Designing a minibinder against diadenosine tetraphosphate hydrolase

The target is diadenosine tetraphosphate hydrolase.

Target sequence: MTACLPCELEEADAAAVVYRDDTWSCEIASGYDVPGWFILRLRRHAEGWSGATAEELAGFGPLSQRLVAAIQQATDAPTVYFLSFGENYPHFHFLVITRPADLPPELKGAAILAQRAEHRDLDAALAGGAEVRAALAVSPL

Starting binder sequence: HLTEEEREAKEEYRRQERLSSLIIKLVESDNADYLNSKVKKLRRLLKAAKTNPSVFSEVRAAQIEILINFV

Predicted starting complex, target first:
């Protein structure tokens, strides 16, 4: 399939949207449905870092810092992972994953992607997204 | 009576076995048949790692080589 999954998230239900401005959007990772997984994406279909404009990138650092803080406030997770490979979907985006303190050691790092095998729960993912959305609302940029 | 190193190696093997099981389950559930040769390699390396801790780095590499296809 050559469809662009980050582009498709533009049509996500409002319940799945954690943050959205004119340039960036963050949704729960719909389709994967792992609680604590988010997709932070450039809304325009630009491919990779080099496809984004300086104006678009100017907000990336502050937004990412704020998103990490909101996730940590909502979950008490000591770490939040950002993963960006771009090989399947070159649309500029990050998989943003809450790394809880009690993560089994075999899942540390990139191995956390294996959570998808057994930890799908759409309702919990939506509830976690709502908590992050609320935390973002009280801690504006 | 196991040495500390032998105990650590057995614990690491169990962790690698659990992770590998999850990865194989993910490949099967997503019908990712194009990864079958990489799964065969992972199974072979995991078996070797049971008695040879020096293989753990190769097991990890094989696991990651599969996992990156699910991002």
């Amino acid at each position: 399939m050559t469809a662009c999954l980050p582009c498709e998230l533009e049509e996500a239900d409002a319940a799945a949207v954690v943050y959205r401005d004119d340039t960036w959007s963050c949704e729960i990772a719909s389709g994967y449905d792992v609680p604590g997984w988010f997709i932070l994406r450039l809304r325009r279909h630009a491919e990779g870092w080099s496809g984004a404009t300086a104006e678009e990138l100017a907000g990336f650092g502050p937004l990412s810092q704020r998103l990490v803080a909101a996730i940590q406030q909502a979950t008490d997770a000591p770490t939040v992972y950002f993963l960006s490979f771009g090989e399947n979907y070159p649309h500029f985006h990050f998989l943003v994953i809450t790394r809880p303190a009690d993560l089994p050691p075999e899942l540390k790092g990139a191995a956390i992607l294996a959570q998808r095998a057994e930890h799908r729960d759409l309702d919990a993912a939506l509830a976690g997204g709502a908590e992050v959305r609320a935390a973002l609302a009280v801690s504006p940029l | 009576h196991l040495t500390e190193e032998e105990r650590e190696a057995k614990e690491e093997y169990r962790r690698q076995e659990r992770l590998s099981s999850l990865i194989i389950k993910l490949v099967e559930s997503d019908n990712a048949d194009y990864l079958n040769s990489k799964v065969k390699k992972l199974r072979r390396l995991l078996k070797a790692a049971k008695t040879n801790p020096s293989v753990f780095s190769e097991v990890r590499a094989a696991q990651i080589e599969i996992l990156i296809n699910f991002v």

All structures here, and every verdict on whether a mutation strengthens, weakens or preserves binding, are computed rather than measured.

What happens with L26K and I68W together? Leu26, in the binder's first helix, rests against target Arg116, and Ile68, in its third, against target Phe85.

Result: The pair is predicted to be harmful, and the starting sequence remains the working design. The mutant cannot be placed reliably on the target. Lysine may be repelled by Arg116, or tryptophan may be too bulky beside Phe85.

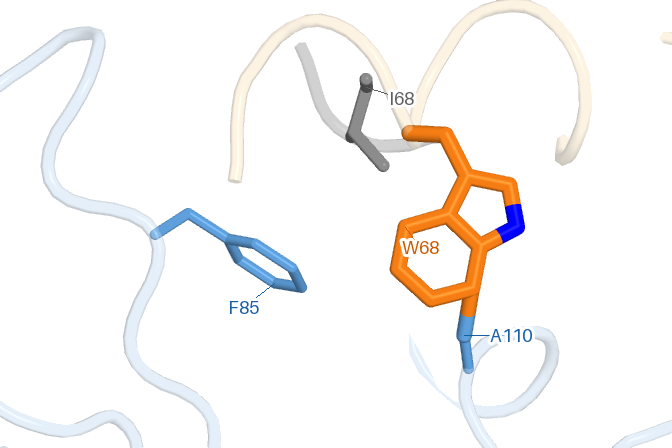
I68W near target Phe85 and Ala110, with the old side chain gray, the new one orange and target residues blue. Each close-up shows one of several predicted models, with close polar atoms joined by dashes; some don't hold up in repeat predictions, and the text doesn't count them.

How do two tryptophans in the first helix, L19W and D30W, fare? Binder Leu19 touches target Glu106 and Ala111, while binder Asp30 forms salt bridges with target Arg116 and Arg120.

Result: Predicted affinity decreases, and neither mutation is kept. The binding mode is uncertain, so crowding by the large rings is only a guess.

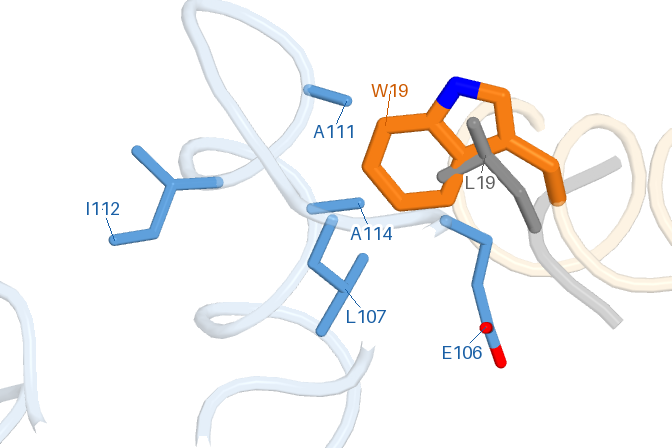
L19W beside target Glu106, Leu107, Ala111, Ile112 and Ala114.

What about L22Y alone? Leu22, in the binder's first helix, lies against target Ala114, Ala117 and Glu118.

Result: This mutant ranks lower and is set aside. No dependable complex emerges, but a rigid ring with a polar tip plausibly fits the two alanines less well than leucine does.

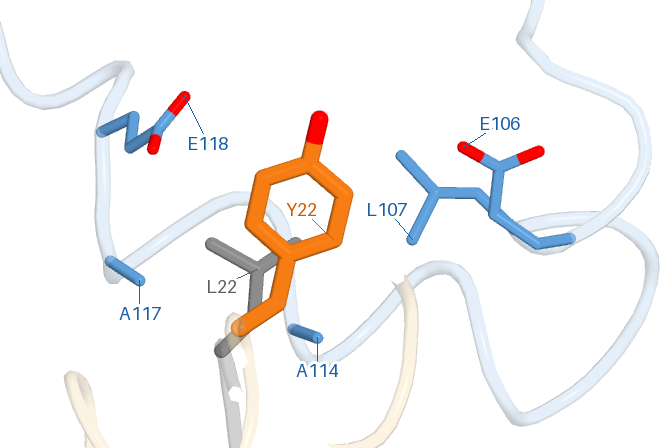
L22Y with target Glu106, Leu107, Ala114, Ala117 and Glu118.

What do R18K and K25D do to the same helix? Binder Arg18 makes a salt bridge with target Glu106, and binder Lys25 lies along target Glu118 and pairs with its charge.

Result: Predicted affinity decreases sharply, so the working design stands. The model finds no convincing placement. Aspartate would face another negative charge at Glu118, a likely penalty, though the shorter lysine at position 18 could contribute.

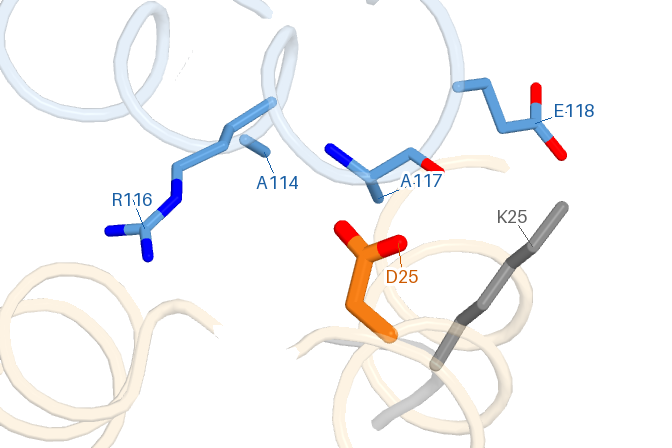
K25D, overlaid on the earlier design's pose, near target Ala114, Arg116, Ala117 and Glu118.

And if binder Arg18, the charged partner of target Glu106, changes alone through R18H?

Result: The mutation is predicted to be helpful and enters the working design. His18 hydrogen-bonds to Glu106 in place of the salt bridge. A compact ring may hold this partner while giving up less freedom of movement than arginine does.

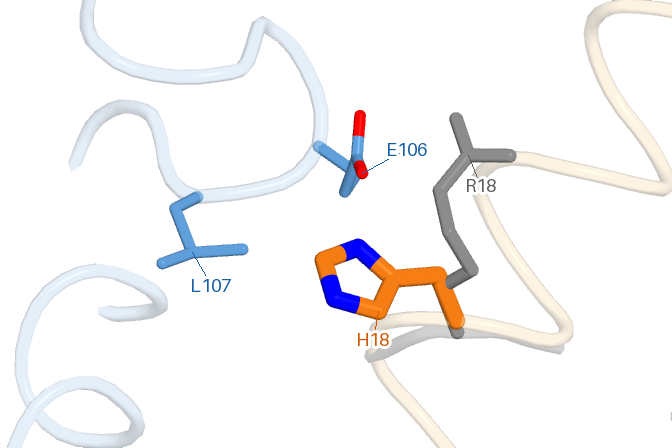
R18H beside target Glu106 and Leu107.

How does the design respond to D30S? Binder Asp30 currently forms a salt bridge with target Arg116.

Result: The change is predicted to be harmless, ranking about the same, and the working design keeps aspartate. Ser30 has no lasting contact with the target, which suggests that this salt bridge adds little.

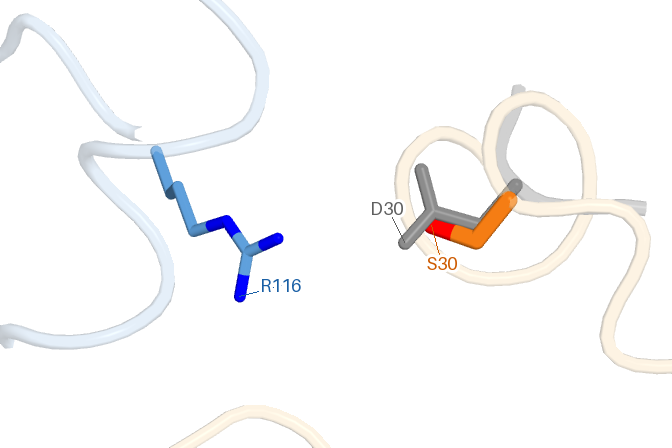
D30S next to target Arg116.

Where do L19R and L67K take us? Binder Leu19 contacts target Glu106, Leu107 and Ala111, and Leu67, in the binder's third helix, covers target Ala111, Leu113 and Ala114.

Result: The pair is expected to hurt badly and is dropped. There is no trustworthy bound structure. Both mutations bring charge to a largely nonpolar patch, where burying it is probably costly.

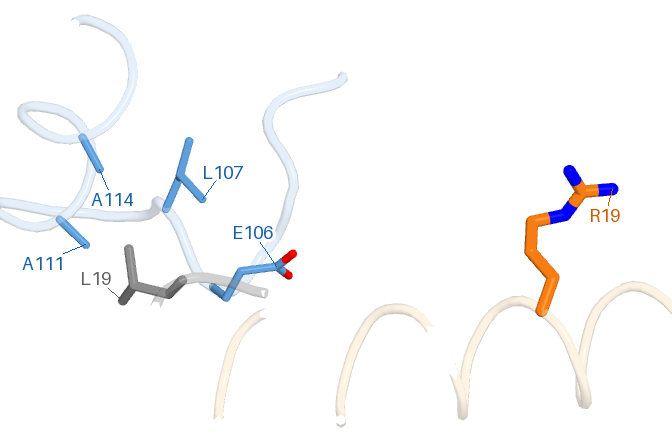
L19R, superimposed on the earlier design's pose, with target Glu106, Leu107, Ala111 and Ala114.

What would you expect from R15Q with L22F? In the binder's first helix, Arg15 leans on target Pro105 and Glu106, and Leu22 meets target Leu107, Ala114, Ala117 and Glu118.

Result: The mutant ranks far lower and is not adopted. Its position on the target is unresolved. Given the earlier tyrosine, an aromatic ring at position 22 is the natural suspect, although this pair cannot separate the two effects.

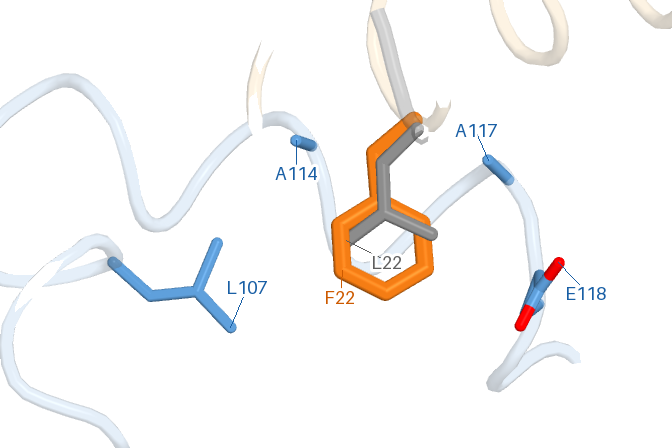
L22F among target Leu107, Ala114, Ala117 and Glu118.

How about R15S with R60Q? Binder Arg15 touches target Pro105 and Glu106, while Arg60, in the binder's third helix, hydrogen-bonds to the backbone of that glutamate.

Result: Together they are predicted to be very harmful, and both are discarded. No reliable complex shows why. Serine may be too small to cover the surface under position 15, and changing both arginines could loosen two helices at once.

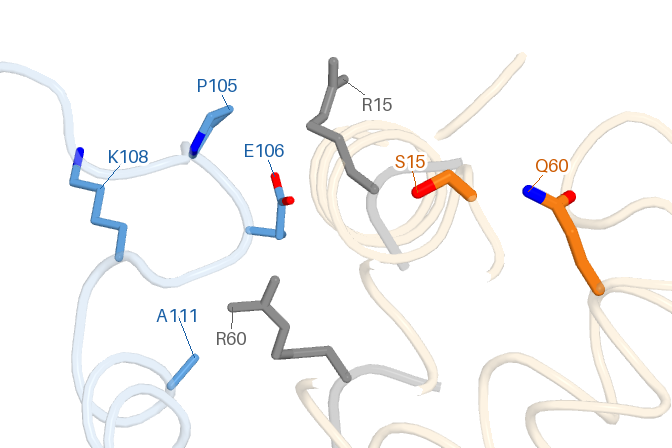
R60Q and R15S, laid onto the earlier design's pose, near target Pro105, Glu106, Lys108 and Ala111.

What follows from L67M and N69D in the third helix? Binder Leu67 sits against target Ala111, Leu113 and Ala114, whereas binder Asn69 only grazes target Asn88.

Result: This combination is expected to hurt, leaving the working design unchanged. Met67 retains only Ala111, and Asp69 still just brushes Asn88. Binder Ile64 loses target Ala110, though binder Lys25 gains target Ala117. Thinner nonpolar packing is a likely cause, but the added charge may matter too.

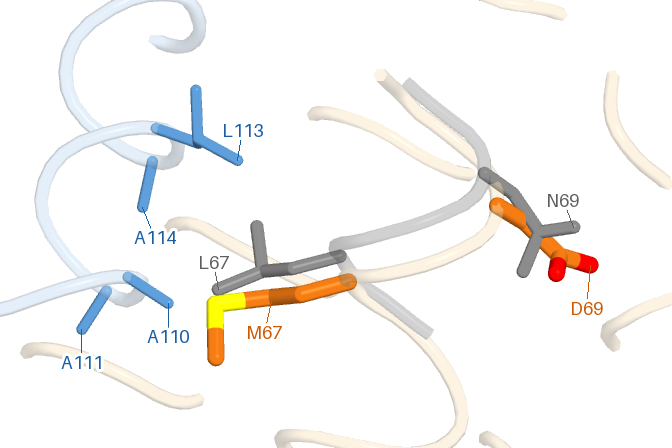
L67M and N69D with target Ala110, Ala111, Leu113 and Ala114.

What if R15Q is paired with S37D? Binder Arg15 still contacts target Pro105 and Glu106, and Ser37, in the binder's second helix, has no consistent target partner.

Result: Predicted affinity increases, and both mutations join the working design. Gln15 rests on Glu106, Asp37 makes no steady contact, and binder Lys25 picks up target Ala117. These contacts do not clearly explain the gain. Glutamine is evidently acceptable here, which strengthens the suspicion against L22F.

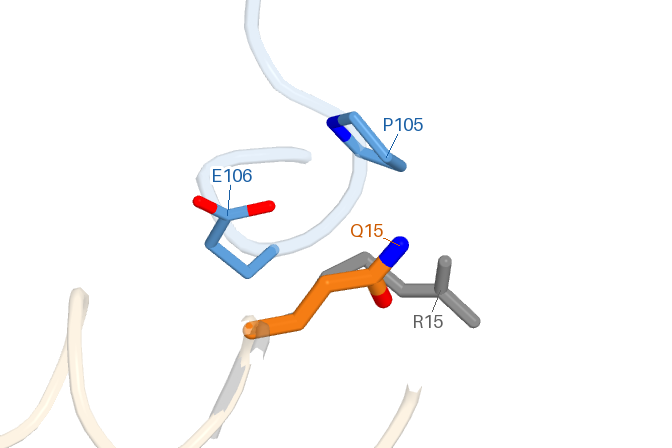
R15Q beside target Pro105 and Glu106.

How does a smaller side chain, L22V, compare? Binder Leu22 spans target Leu107, Ala114, Ala117 and Glu118.

Result: Valine ranks lower, so leucine stays. Val22 reaches only Glu118. Binder His18 loses its hydrogen bond to target Glu106, and binder Leu19 loses target Glu106 and Ala111, although binder Val71 gains target Leu95. Leucine seems to have the size and shape that seat the first helix.

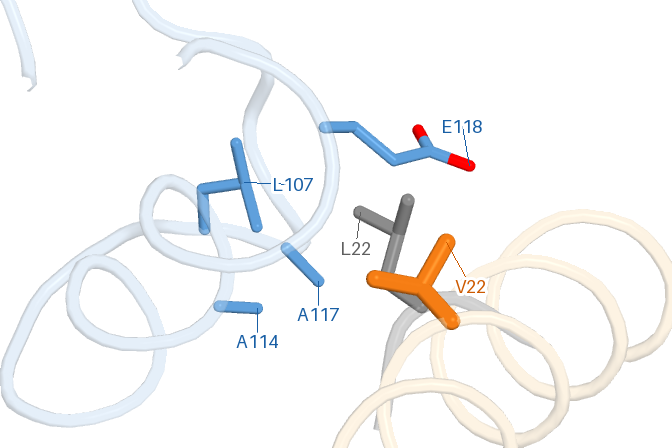
L22V near target Leu107, Ala114, Ala117 and Glu118.

What do I68P and F70M do near the end of the third helix? Binder Ile68 touches target Phe85, and binder Phe70 is linked to target Arg116 by a backbone hydrogen bond.

Result: The pair is expected to help and is carried forward. Pro68 and Met70 preserve those contacts, and binder Val71 gains target Tyr32 and Leu95. Binder Asp30 loses a salt bridge to target Arg120, and binder Arg60 its bond to target Glu106. Proline often disrupts helices, but so near the terminus it may be tolerated, and the altered tip may nestle better against nonpolar residues.

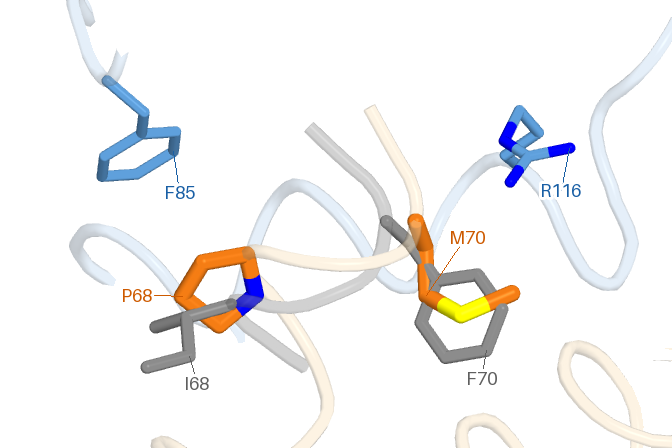
I68P and F70M with target Phe85 and Arg116.

Do two conservative mutations, I64L and N69Q, change anything? In the binder's third helix, Ile64 scarcely reaches target Ala110, and Asn69 has a backbone hydrogen bond with target Asn88.

Result: The mutant ranks higher and becomes the working design. Leu64 remains at the fringe of Ala110 and Gln69 keeps the backbone bond, so the contacts leave the improvement unexplained.

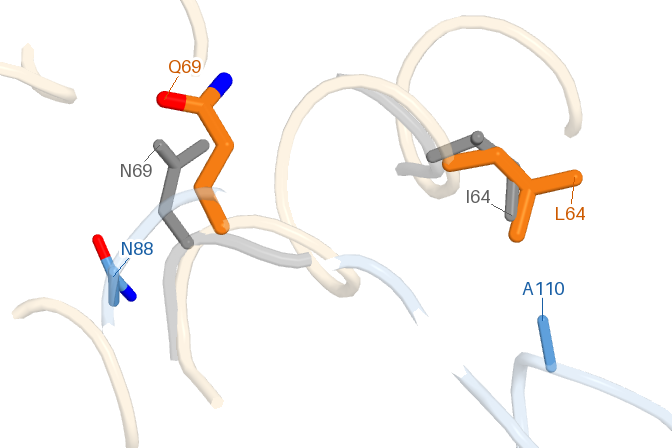
N69Q and I64L near target Asn88 and Ala110.

What happens when M70F restores phenylalanine? Binder Met70 holds the backbone hydrogen bond with target Arg116.

Result: Predicted affinity decreases, and methionine is retained. Phe70 makes the same bond, so that contact cannot account for the difference. This single mutation does show that the predictions prefer methionine in this setting, perhaps for its flexibility.

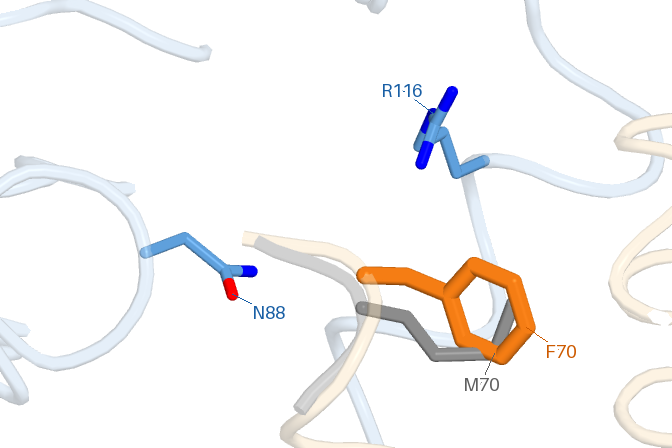
M70F beside target Asn88 and Arg116.

How do K25R and E28K play out in the first helix? Binder Lys25 lies against target Ala117 and Glu118, forming a salt bridge with the latter, while binder Glu28 has no stable target contact.

Result: The pair is predicted to be strongly harmful and is rejected. Arg25 keeps the salt bridge but loses the packing, and the binder shifts. Binder Gln15, His18 and Val71 lose their packing against target Pro105, Glu106 and Tyr32, respectively. Either arginine's shape or the charge reversal at position 28 could drive the movement.

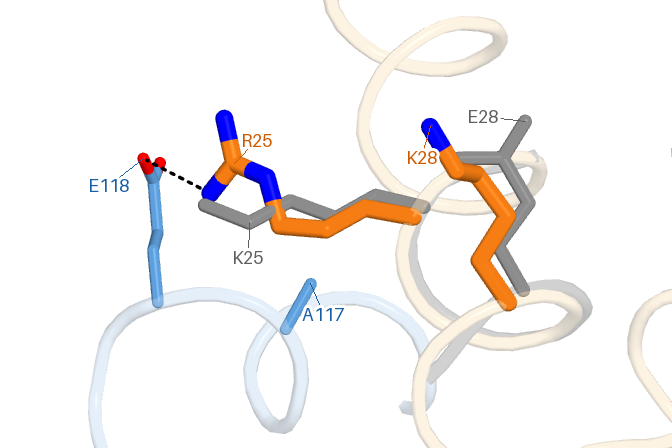
K25R and E28K with target Ala117 and Glu118.

The best design overall carries R15Q, R18H, S37D, I64L, I68P, N69Q and F70M, and ranks far higher than the start in predicted binding, with a confidently modelled interface.

Final sequence: HLTEEEREAKEEYRQQEHLSSLIIKLVESDNADYLNDKVKKLRRLLKAAKTNPSVFSEVRAAQLEILPQMV

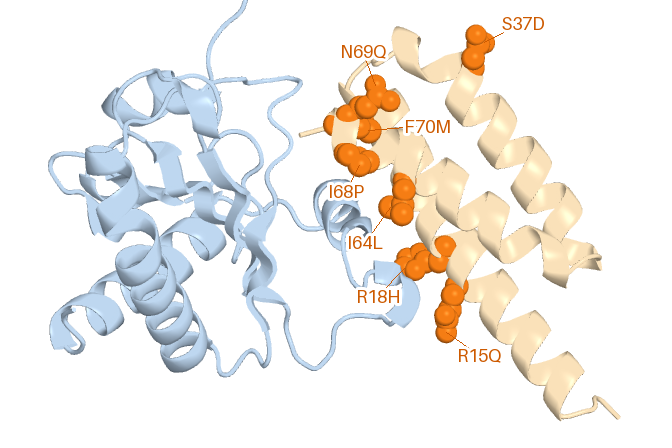
The whole final complex, with the target pale blue, the binder pale orange and side chains that differ from the start as orange spheres.

So what does this target want? The predictions favor leucines at binder positions 19, 22 and 67, covering the patch formed by target Ala111, Leu113, Ala114 and Ala117. Around them, they favor binder His18 hydrogen-bonding to target Glu106, with binder Gln15 alongside, and binder Lys25 supplying both packing and charge to target Glu118. At the binder's tip, Pro68 and Val71 meet target Phe85, with the valine also reaching target Tyr32, Leu95 and Leu113. Binder Gln69 and Met70 add backbone bonds to target Asn88 and Arg116, while the salt bridge from binder Asp30 appears optional.

The predictions argue against tyrosine or valine at binder position 22 and phenylalanine at 70. Less certainly, because these mutations came in pairs, they discourage charge at 19, 26 or 67, large rings at 19, 22 or 68, methionine at 67, replacing Lys25, and combining serine at 15 with glutamine at 60.